Walking a nanobody across a transcobalamin-like domain, one round at a time

The target was the transcobalamin-like C-terminal domain-containing protein from Loigolactobacillus, possibly only one domain of it. The binder was a nanobody, a single antibody domain whose CDR loops usually do most of the touching. Residues are numbered sequentially along each chain shown.

Target sequence: MQKLVKITTIFTLSVGLLGASAQPVAAAKAKTVKAQITLTVDHKKVSTKKVTTTSKQTLMKVMKQHYQIKEDNGMITAINGHKQNTKAQKYWLYKINGKDATKGAAATYLKNNDKVSFTLNASK

Starting nanobody: QVQLVETGGGLVQPGGSLRLSCTASGFPLSFFDGTWYRQAPGKQRELVAVIGASGSAINYTDSVRGRFTISRDNTKNMVYLQMNSLKPEDTAVYYCNVGAYMSWGQGTQVTVSS

Predicted starting complex, target first:
Amino acid sequence: MQKLVKITTIFTLSVGLLGASAQPVAAAKAKTVKAQITLTVDHKKVSTKKVTTTSKQTLMKVMKQHYQIKEDNGMITAINGHKQNTKAQKYWLYKINGKDATKGAAATYLKNNDKVSFTLNASK
Amino acid sequence: QVQLVETGGGLVQPGGSLRLSCTASGFPLSFFDGTWYRQAPGKQRELVAVIGASGSAINYTDSVRGRFTISRDNTKNMVYLQMNSLKPEDTAVYYCNVGAYMSWGQGTQVTVSS
């Protein structure tokens, strides 16, 4: 029996800017990120790509740059024509470095040497 | 048709209770952290409560701790917010989300008024 306990606390601290001039703050320099993305459909690996991106791009943006992506409300529903199937309980889910992601790709940023695995299997 | 739909809001007197429900369609909610947010008129949307994908790792913003209880039923693809001892400052539109920042749904209005 696999333990799927992921402890993710999502608290966002919003800081308002008051009284400041409209000068742009020097943006933190985006760092180059190299990662590997693997797609598996029905237990068969169908793609492995090494990708170069930056620390400021989301995983969703990276996926759209390298694959044909369909999304619905922030969730990936097809990759390269491989569609999820709600009746068969087949969904696109992903892991980063072997750990199940509990955030959508649009809220996820990659770190250098990340190994990302997208899998379309029955989720039972 | 991936969506989250909030229900259970309404008008209630101070000290009253409401139970909000969040129903997920088109994706398995059980793989994501569940979150509740609220937005009062003229204010920024704020986090209210979070529950981990497995039903543990529960946390609340300070203003609701001890009064609100977040829970989930992964077999029904649902997340809940039990709100007790409601106060006028709890008046807001309540939104659910997953740990990812999906597009916001319509939310459900909670109004606490004497």

We began without a trustworthy picture of how the starting design sat: the modelling did not settle on one placement, so none of its contacts could be read. Its CDR1 carried a greasy stretch around F31 and F32, with D33 just after, and its short CDR3 ran through G99, A100, Y101 and M102. Nothing here was measured: the complexes were computed, and each verdict on binding was read from those predicted structures and how their interfaces rated. In each round, mutations were made on the best design so far, "the template".

1. Round 1 took F31→P in CDR1 with Y101→F and M102→R in CDR3. I'd call the set a predicted winner for binding the target, and it became the template. The old contacts were unknown, but the new ones could be read. The binder's P31 packed against the target's L93, and F101 lay on N73 and M75. R102 formed a salt bridge with E71 and a backbone-to-backbone hydrogen bond with N73, though it also sat near the like-charged K64. The pairing of opposite charges at E71 probably helped, but the three changes came together.

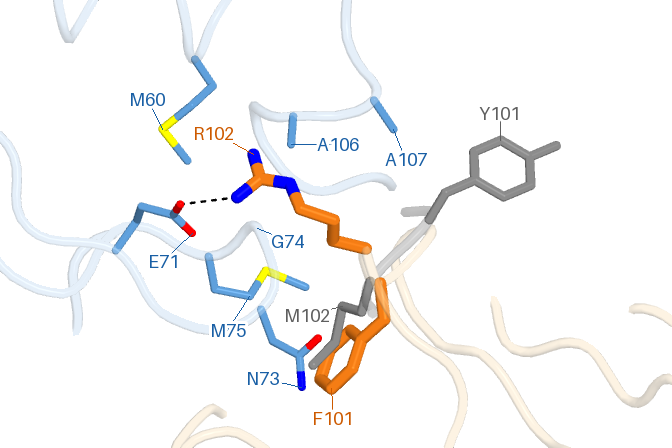
Close-up of M102→R and Y101→F, with the old side chains gray, the new ones orange and the target's residues, including E71, N73 and M75, blue. These views use one predicted model apiece and draw its polar contacts as dashes; the text counts only contacts that most of the models share.

2. Round 2 paired two CDR1 mutations, G26→M and P28→V. Once they are made, the binder is predicted to grip the target far more loosely than the template does, so the template stayed. Before, G26 gave a backbone hydrogen bond to the target's Q84, and P28 packed on Y91 and L93. Afterward neither contact could be placed with confidence. Methionine is much bulkier than glycine and may have crowded the edge near Q84.

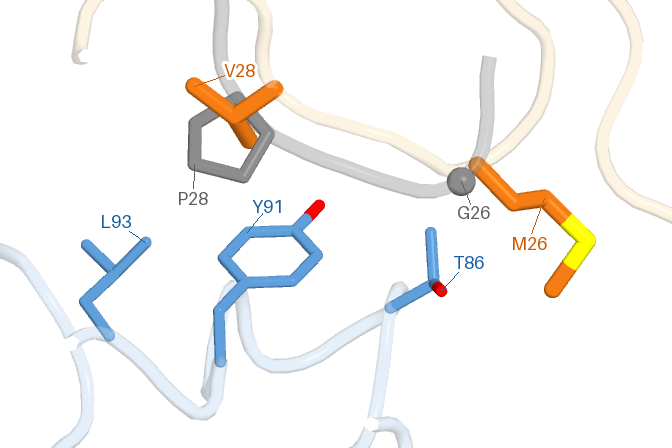
Close-up of P28→V and G26→M, the variant laid onto the earlier design's pose, near the target's T86, Y91 and L93.

3. Round 3 stayed in CDR3 with A100→V and F101→V. Once this variant is considered, binding to the target is expected to decrease relative to the template, which was kept. V100 actually gained packing on the target's M75, K103 and G104, where A100 had only grazed A107. V101, however, merely brushed N73, where F101 had covered N73 and M75. The binder's D33 also lost its backbone bond with T102. Valine's smaller surface at 101 may account for part of the drop.

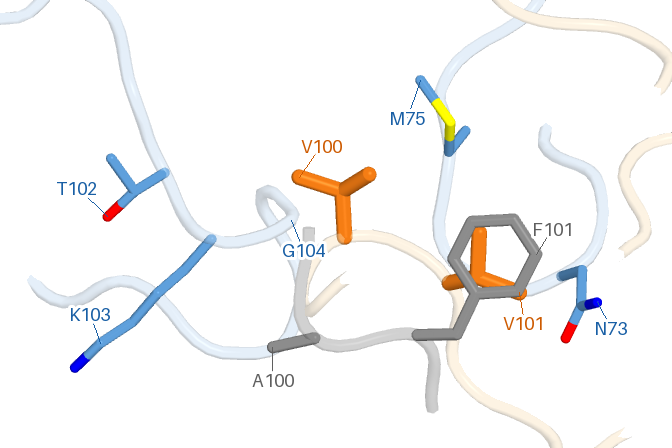
Close-up of A100→V and F101→V, the old binder laid onto the new pose, with the target's N73, M75, T102, K103 and G104.

4. Round 4 joined D33→P in CDR1 to G99→L in CDR3. Relative to the template, the pair makes the predicted interaction with the target much weaker, and it was not carried forward. Both positions had been held by backbone-to-backbone hydrogen bonds, D33 with the target's T102 and G99 with G104. The variant gave no reliable placement in which to look for either. Proline's backbone has less capacity for hydrogen bonding than other residues', so a lost bond at 33 is a fair guess.

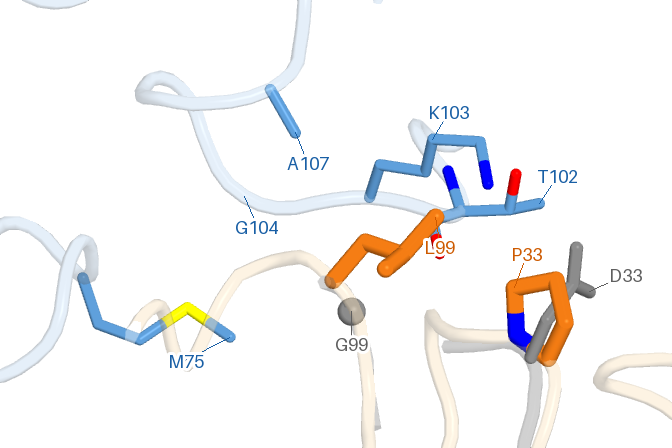
Close-up of G99→L and D33→P, the variant laid onto the earlier design's pose, near the target's M75, T102, K103, G104 and A107.

5. Round 5 made S30→R and F32→Y, both in CDR1. Relative to the template, predicted binding improves, and this became the new template. S30 had no steady contact; R30 now just reached the target's L93 and S123. Y32 kept the packing F32 had on M75, L93, T102 and K103. The like-charge closeness between the binder's R102 and the target's K64 also disappeared, which may have eased some repulsion. The contacts do not say which mutation mattered more.

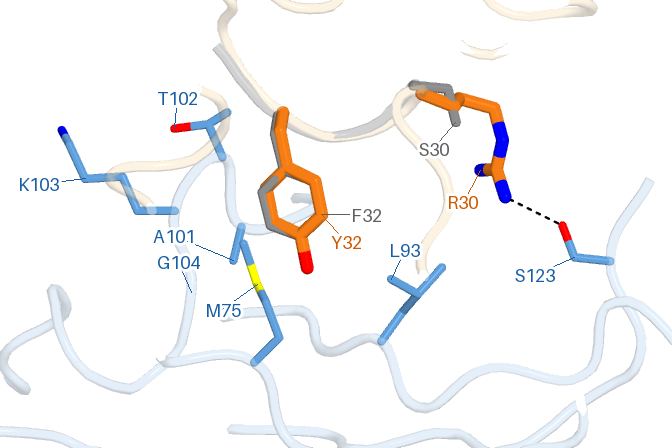
Close-up of F32→Y and S30→R, with target residues including M75, L93, T102, K103 and S123.

6. Round 6 combined R30→Y and D33→N in CDR1 with R102→T in CDR3. I'd call the trio a clear predicted loser for binding the target, and the template stood. R102 had been the busiest of the three, with its salt bridge to the target's E71 and its backbone bond and packing at N73. R30 and D33 had made only light contact, with L93 and S123 and with T102. None of the replacements could be placed confidently. Threonine carries no charge to answer E71, a likely part of the loss.

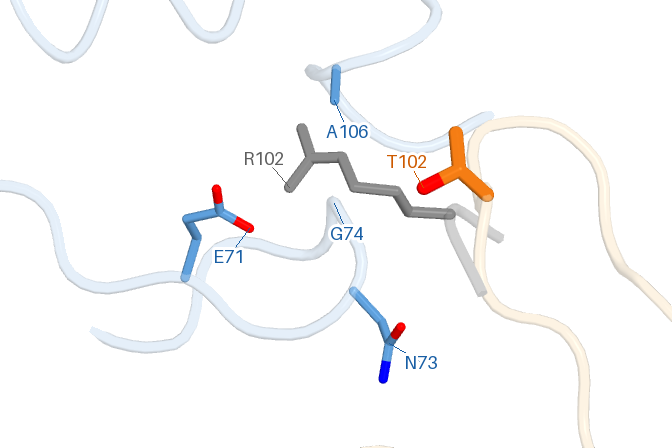
Close-up of R102→T, the variant laid onto the earlier design's pose, near the target's E71, N73, G74 and A106.

7. Round 7 tried P28→T and P31→L in CDR1 plus F101→N in CDR3. Once they are made, the binder is expected to hold the target far more loosely than the template does, so nothing changed hands. The template had P28 on the target's Y91 and L93, P31 on L93, and F101 on N73 and M75. No dependable contacts replaced these. Asparagine is polar and lacks an aromatic ring, so it probably suits the side of M75 less well.

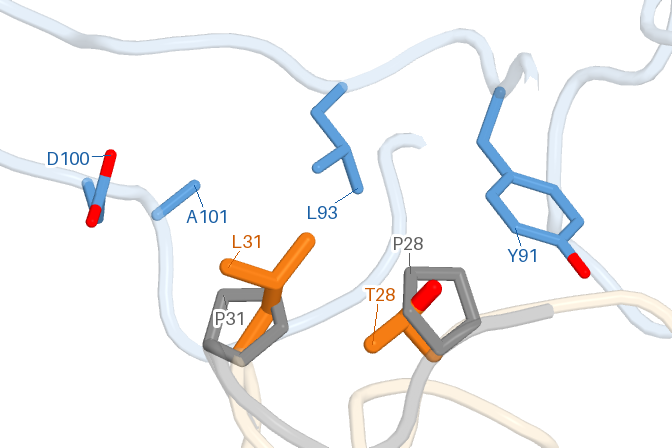
Close-up of P31→L and P28→T, the variant laid onto the earlier design's pose, near the target's Y91, L93, D100 and A101.

8. Round 8 revisited two of those positions with P28→L and F101→T. With this variant, binding to the target is expected to decrease sharply relative to the template, which remained in place. The same packing was at stake, P28 on the target's Y91 and L93 and F101 on N73 and M75, and again no confident placement emerged. Threonine is smaller and more polar than phenylalanine, which may have cost cover over M75. Leucine at 28 is still greasy, so greasiness alone evidently did not rescue the pair.

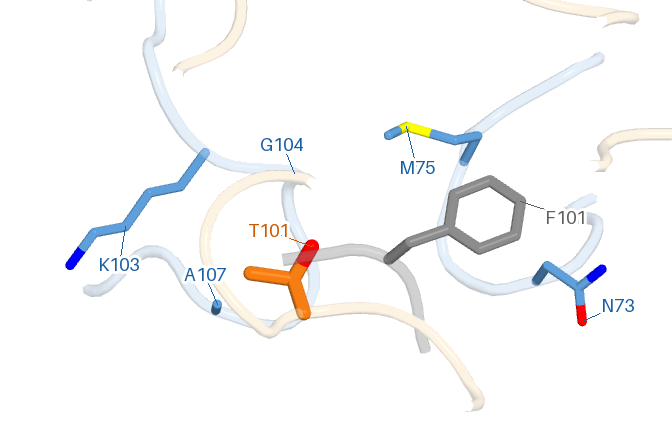
Close-up of F101→T, with the target's N73, M75, K103, G104 and A107.

9. Round 9 placed longer charged side chains in CDR1, G26→R and D33→E. Relative to the template, they make the predicted interaction with the target much weaker, and they were dropped. On paper there were gains: E33 formed a salt bridge with the target's K103 and a backbone bond with T102, while R26 packed on T86. But G26's backbone bond to Q84 was gone, as were V2's packing on M75, Y32's on L93 and A100's on K103. Those losses may outweigh the new charge pair, though the contacts do not settle it.

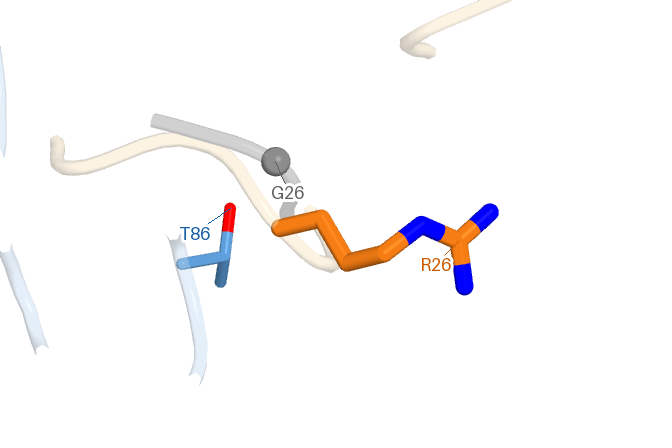
Close-up of G26→R, the old binder laid onto the new pose, beside the target's T86.

10. Round 10 introduced two histidines, G26→H in CDR1 and R102→H in CDR3. Relative to the template, predicted binding deteriorates badly, and the template was retained. At stake were G26's backbone bond to the target's Q84 and R102's salt bridge with E71, along with its bond and packing at N73. Neither histidine found a confident place. Histidine is shorter than arginine and less reliably charged, so it is probably a poorer partner for E71.

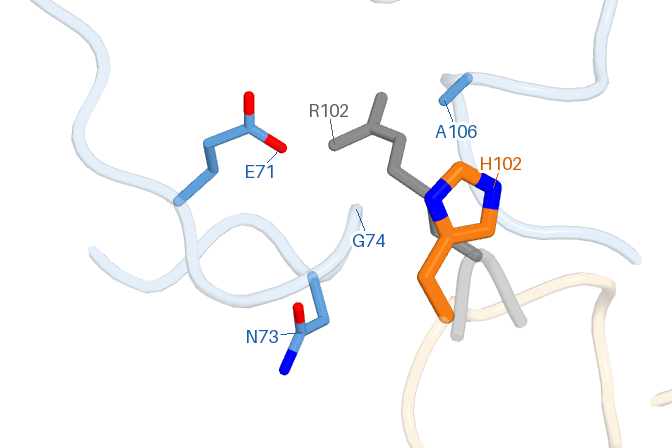
Close-up of R102→H, with the target's E71, N73, G74 and A106.

11. Round 11 enlarged two CDR3 residues, V98→M and A100→I. I'd call the pair a predicted loser for binding the target, by a wide margin, and it went no further. M98 traded a light touch on the target's M75 for one on T102, and I100 packed on M75 where A100 had packed on K103. Elsewhere, V2 lost its backbone bond to N73, Y32 its packing on L93, and R102 drew near K64 again. The added bulk may have shifted the binder off better contacts.

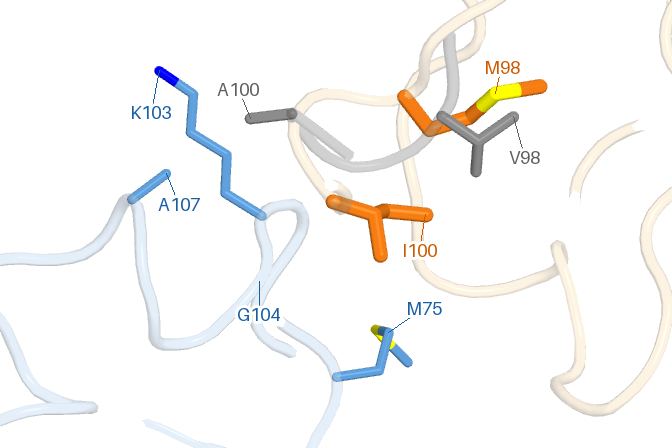
Close-up of A100→I and V98→M, with the target's M75, K103, G104 and A107.

12. Round 12 set P31→L and Y32→F in CDR1 beside G99→V in CDR3. Once they are made, the binder is predicted to grip the target far more loosely than the template does, so the template held. L31 still packed on the target's L93, but F32 no longer did, keeping only M75, T102 and K103. V99 packed on K103 yet lost the backbone bond G99 had made with G104. That missing bond may have hurt, but three changes arrived together and none can be singled out.

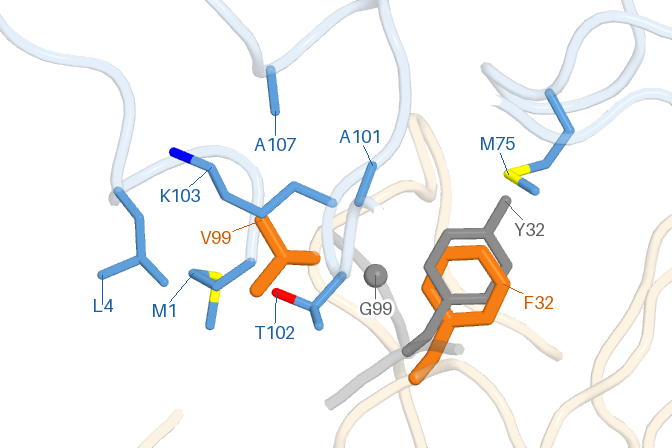
Close-up of Y32→F and G99→V, with target residues including M1, L4, M75, T102 and K103.

13. Round 13 changed two neighbors in CDR3, G99→V and A100→G. With this variant, binding to the target is expected to increase greatly relative to the template, and it took over that role. V99 packed on the target's K103 and this time kept the backbone bond with G104. G100 gave up A100's packing on K103 for light touches on N73, G74, G104, A106 and A107. V2 and V98 gained packing on N73 and M75. Glycine's small size may let this stretch lie close, though V99 changed too.

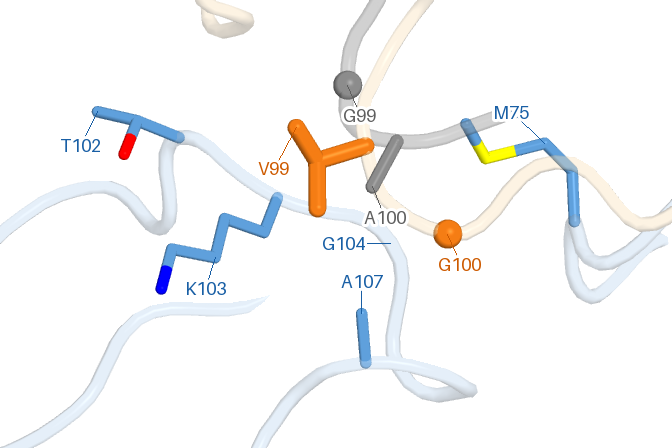
Close-up of G99→V and A100→G, with the target's M75, T102, K103, G104 and A107.

14. Round 14 altered three CDR1 positions, G26→L, Y32→L and D33→T. Relative to the template, they make the predicted interaction with the target much weaker, and the template stayed. T33 kept the backbone bond with the target's T102, and its side chain added another to T102's backbone. L26 packed on T86 but no longer bonded to Q84. L32 lost L93, and V2 lost its contacts with N73 and M75. Leucine has no aromatic ring, which may make it a thinner cover than tyrosine.

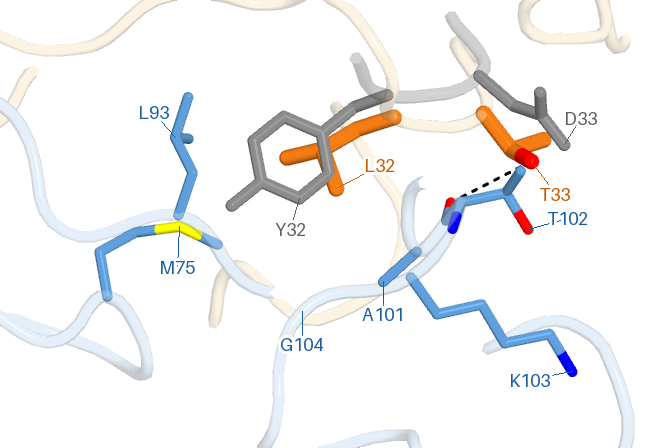
Close-up of Y32→L and D33→T, with the target's M75, L93, A101, T102, K103 and G104.

15. Round 15 mixed P31→E in CDR1 with G100→Q in CDR3. Relative to the template, predicted binding deteriorates heavily, and neither was kept. E31 still packed on the target's L93, and Q100 packed on A107. Around them, though, P28 came off L93, V98 off M75 and V99 off K103, while D33 gained a hydrogen bond to T102. Glutamine's size, where glycine had sat lightly, may have pushed the loop away.

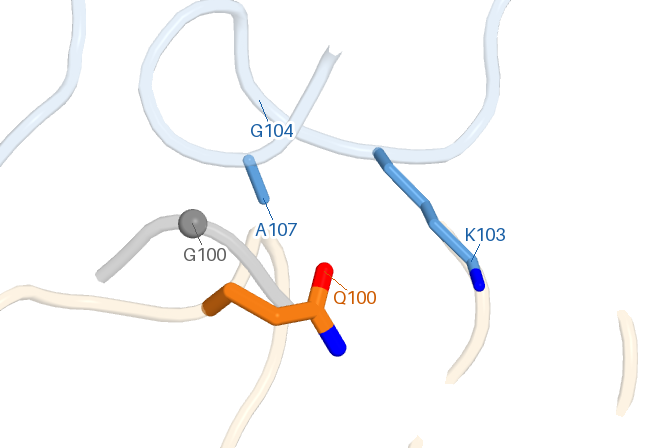
Close-up of G100→Q, with the target's K103, G104 and A107.

16. Round 16 returned to CDR1 with R30→I and Y32→F. I'd call the pair a predicted loser for binding the target, a plain one, and the template was left as it was. In this template, R30's side chain bonded to the target's S123 and to the backbone of K124; I30 made no steady contact. F32 packed on the same four residues as Y32: M75, L93, T102 and K103. Isoleucine cannot form side-chain hydrogen bonds, the likeliest visible reason, but the loss of tyrosine's hydroxyl cannot be excluded.

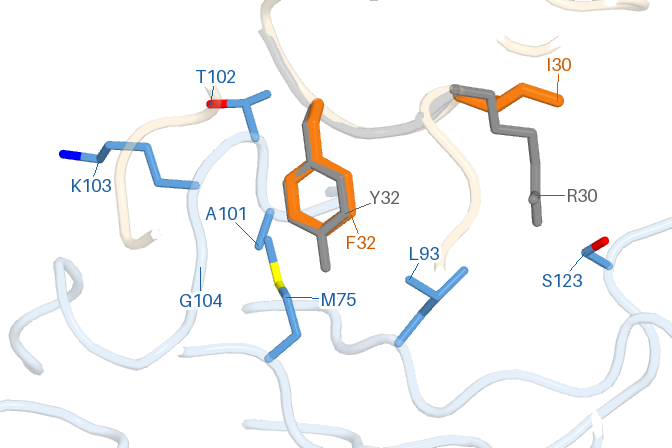
Close-up of Y32→F and R30→I, with target residues including M75, L93, T102, K103 and S123.

The overall best was therefore the design from round 13, predicted to bind far better than the start and modelled with a confident interface. It carries P31, F101 and R102 from round 1, R30 and Y32 from round 5, and V99 and G100 from round 13.

Final nanobody: QVQLVETGGGLVQPGGSLRLSCTASGFPLRPYDGTWYRQAPGKQRELVAVIGASGSAINYTDSVRGRFTISRDNTKNMVYLQMNSLKPEDTAVYYCNVVGFRSWGQGTQVTVSS

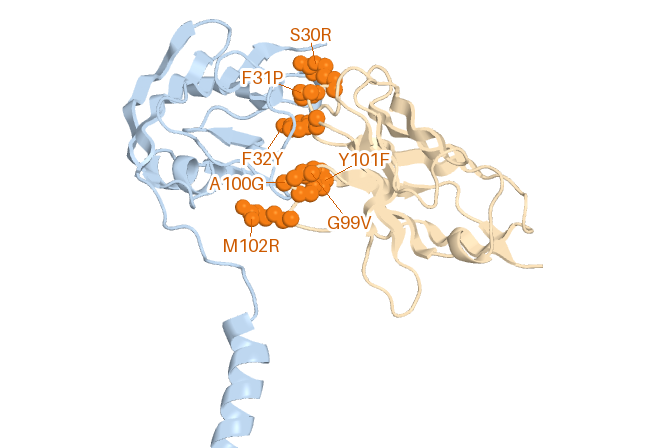
The whole final complex, target pale blue and binder pale orange, with the side chains that differ from the start as orange spheres.

What does this target want from a binder? Every round changed at least two residues, so these are leanings in the predictions, not proven rules. In CDR3, they favor an arginine at 102 to pair with the target's E71, and a flat aromatic at 101 over N73 and M75; smaller or polar stand-ins came out worse. They favor glycine at 100, where every larger side chain tried on a template fared poorly. Valine at 99 looks good when its backbone bond with G104 survives.

In CDR1, the predictions favor prolines at 28 and 31 against Y91 and L93, and tyrosine at 32 over M75, L93, T102 and K103. Arginine at 30 suits the polar spot at S123 and K124. Glycine at 26 and aspartate at 33 are best left alone, since their backbones bond to Q84 and T102 and every replacement came in a losing set. Above all, avoid bulk at 26 and 100, avoid giving up the charge at 102, and do not let one attractive new contact excuse the loss of several old ones.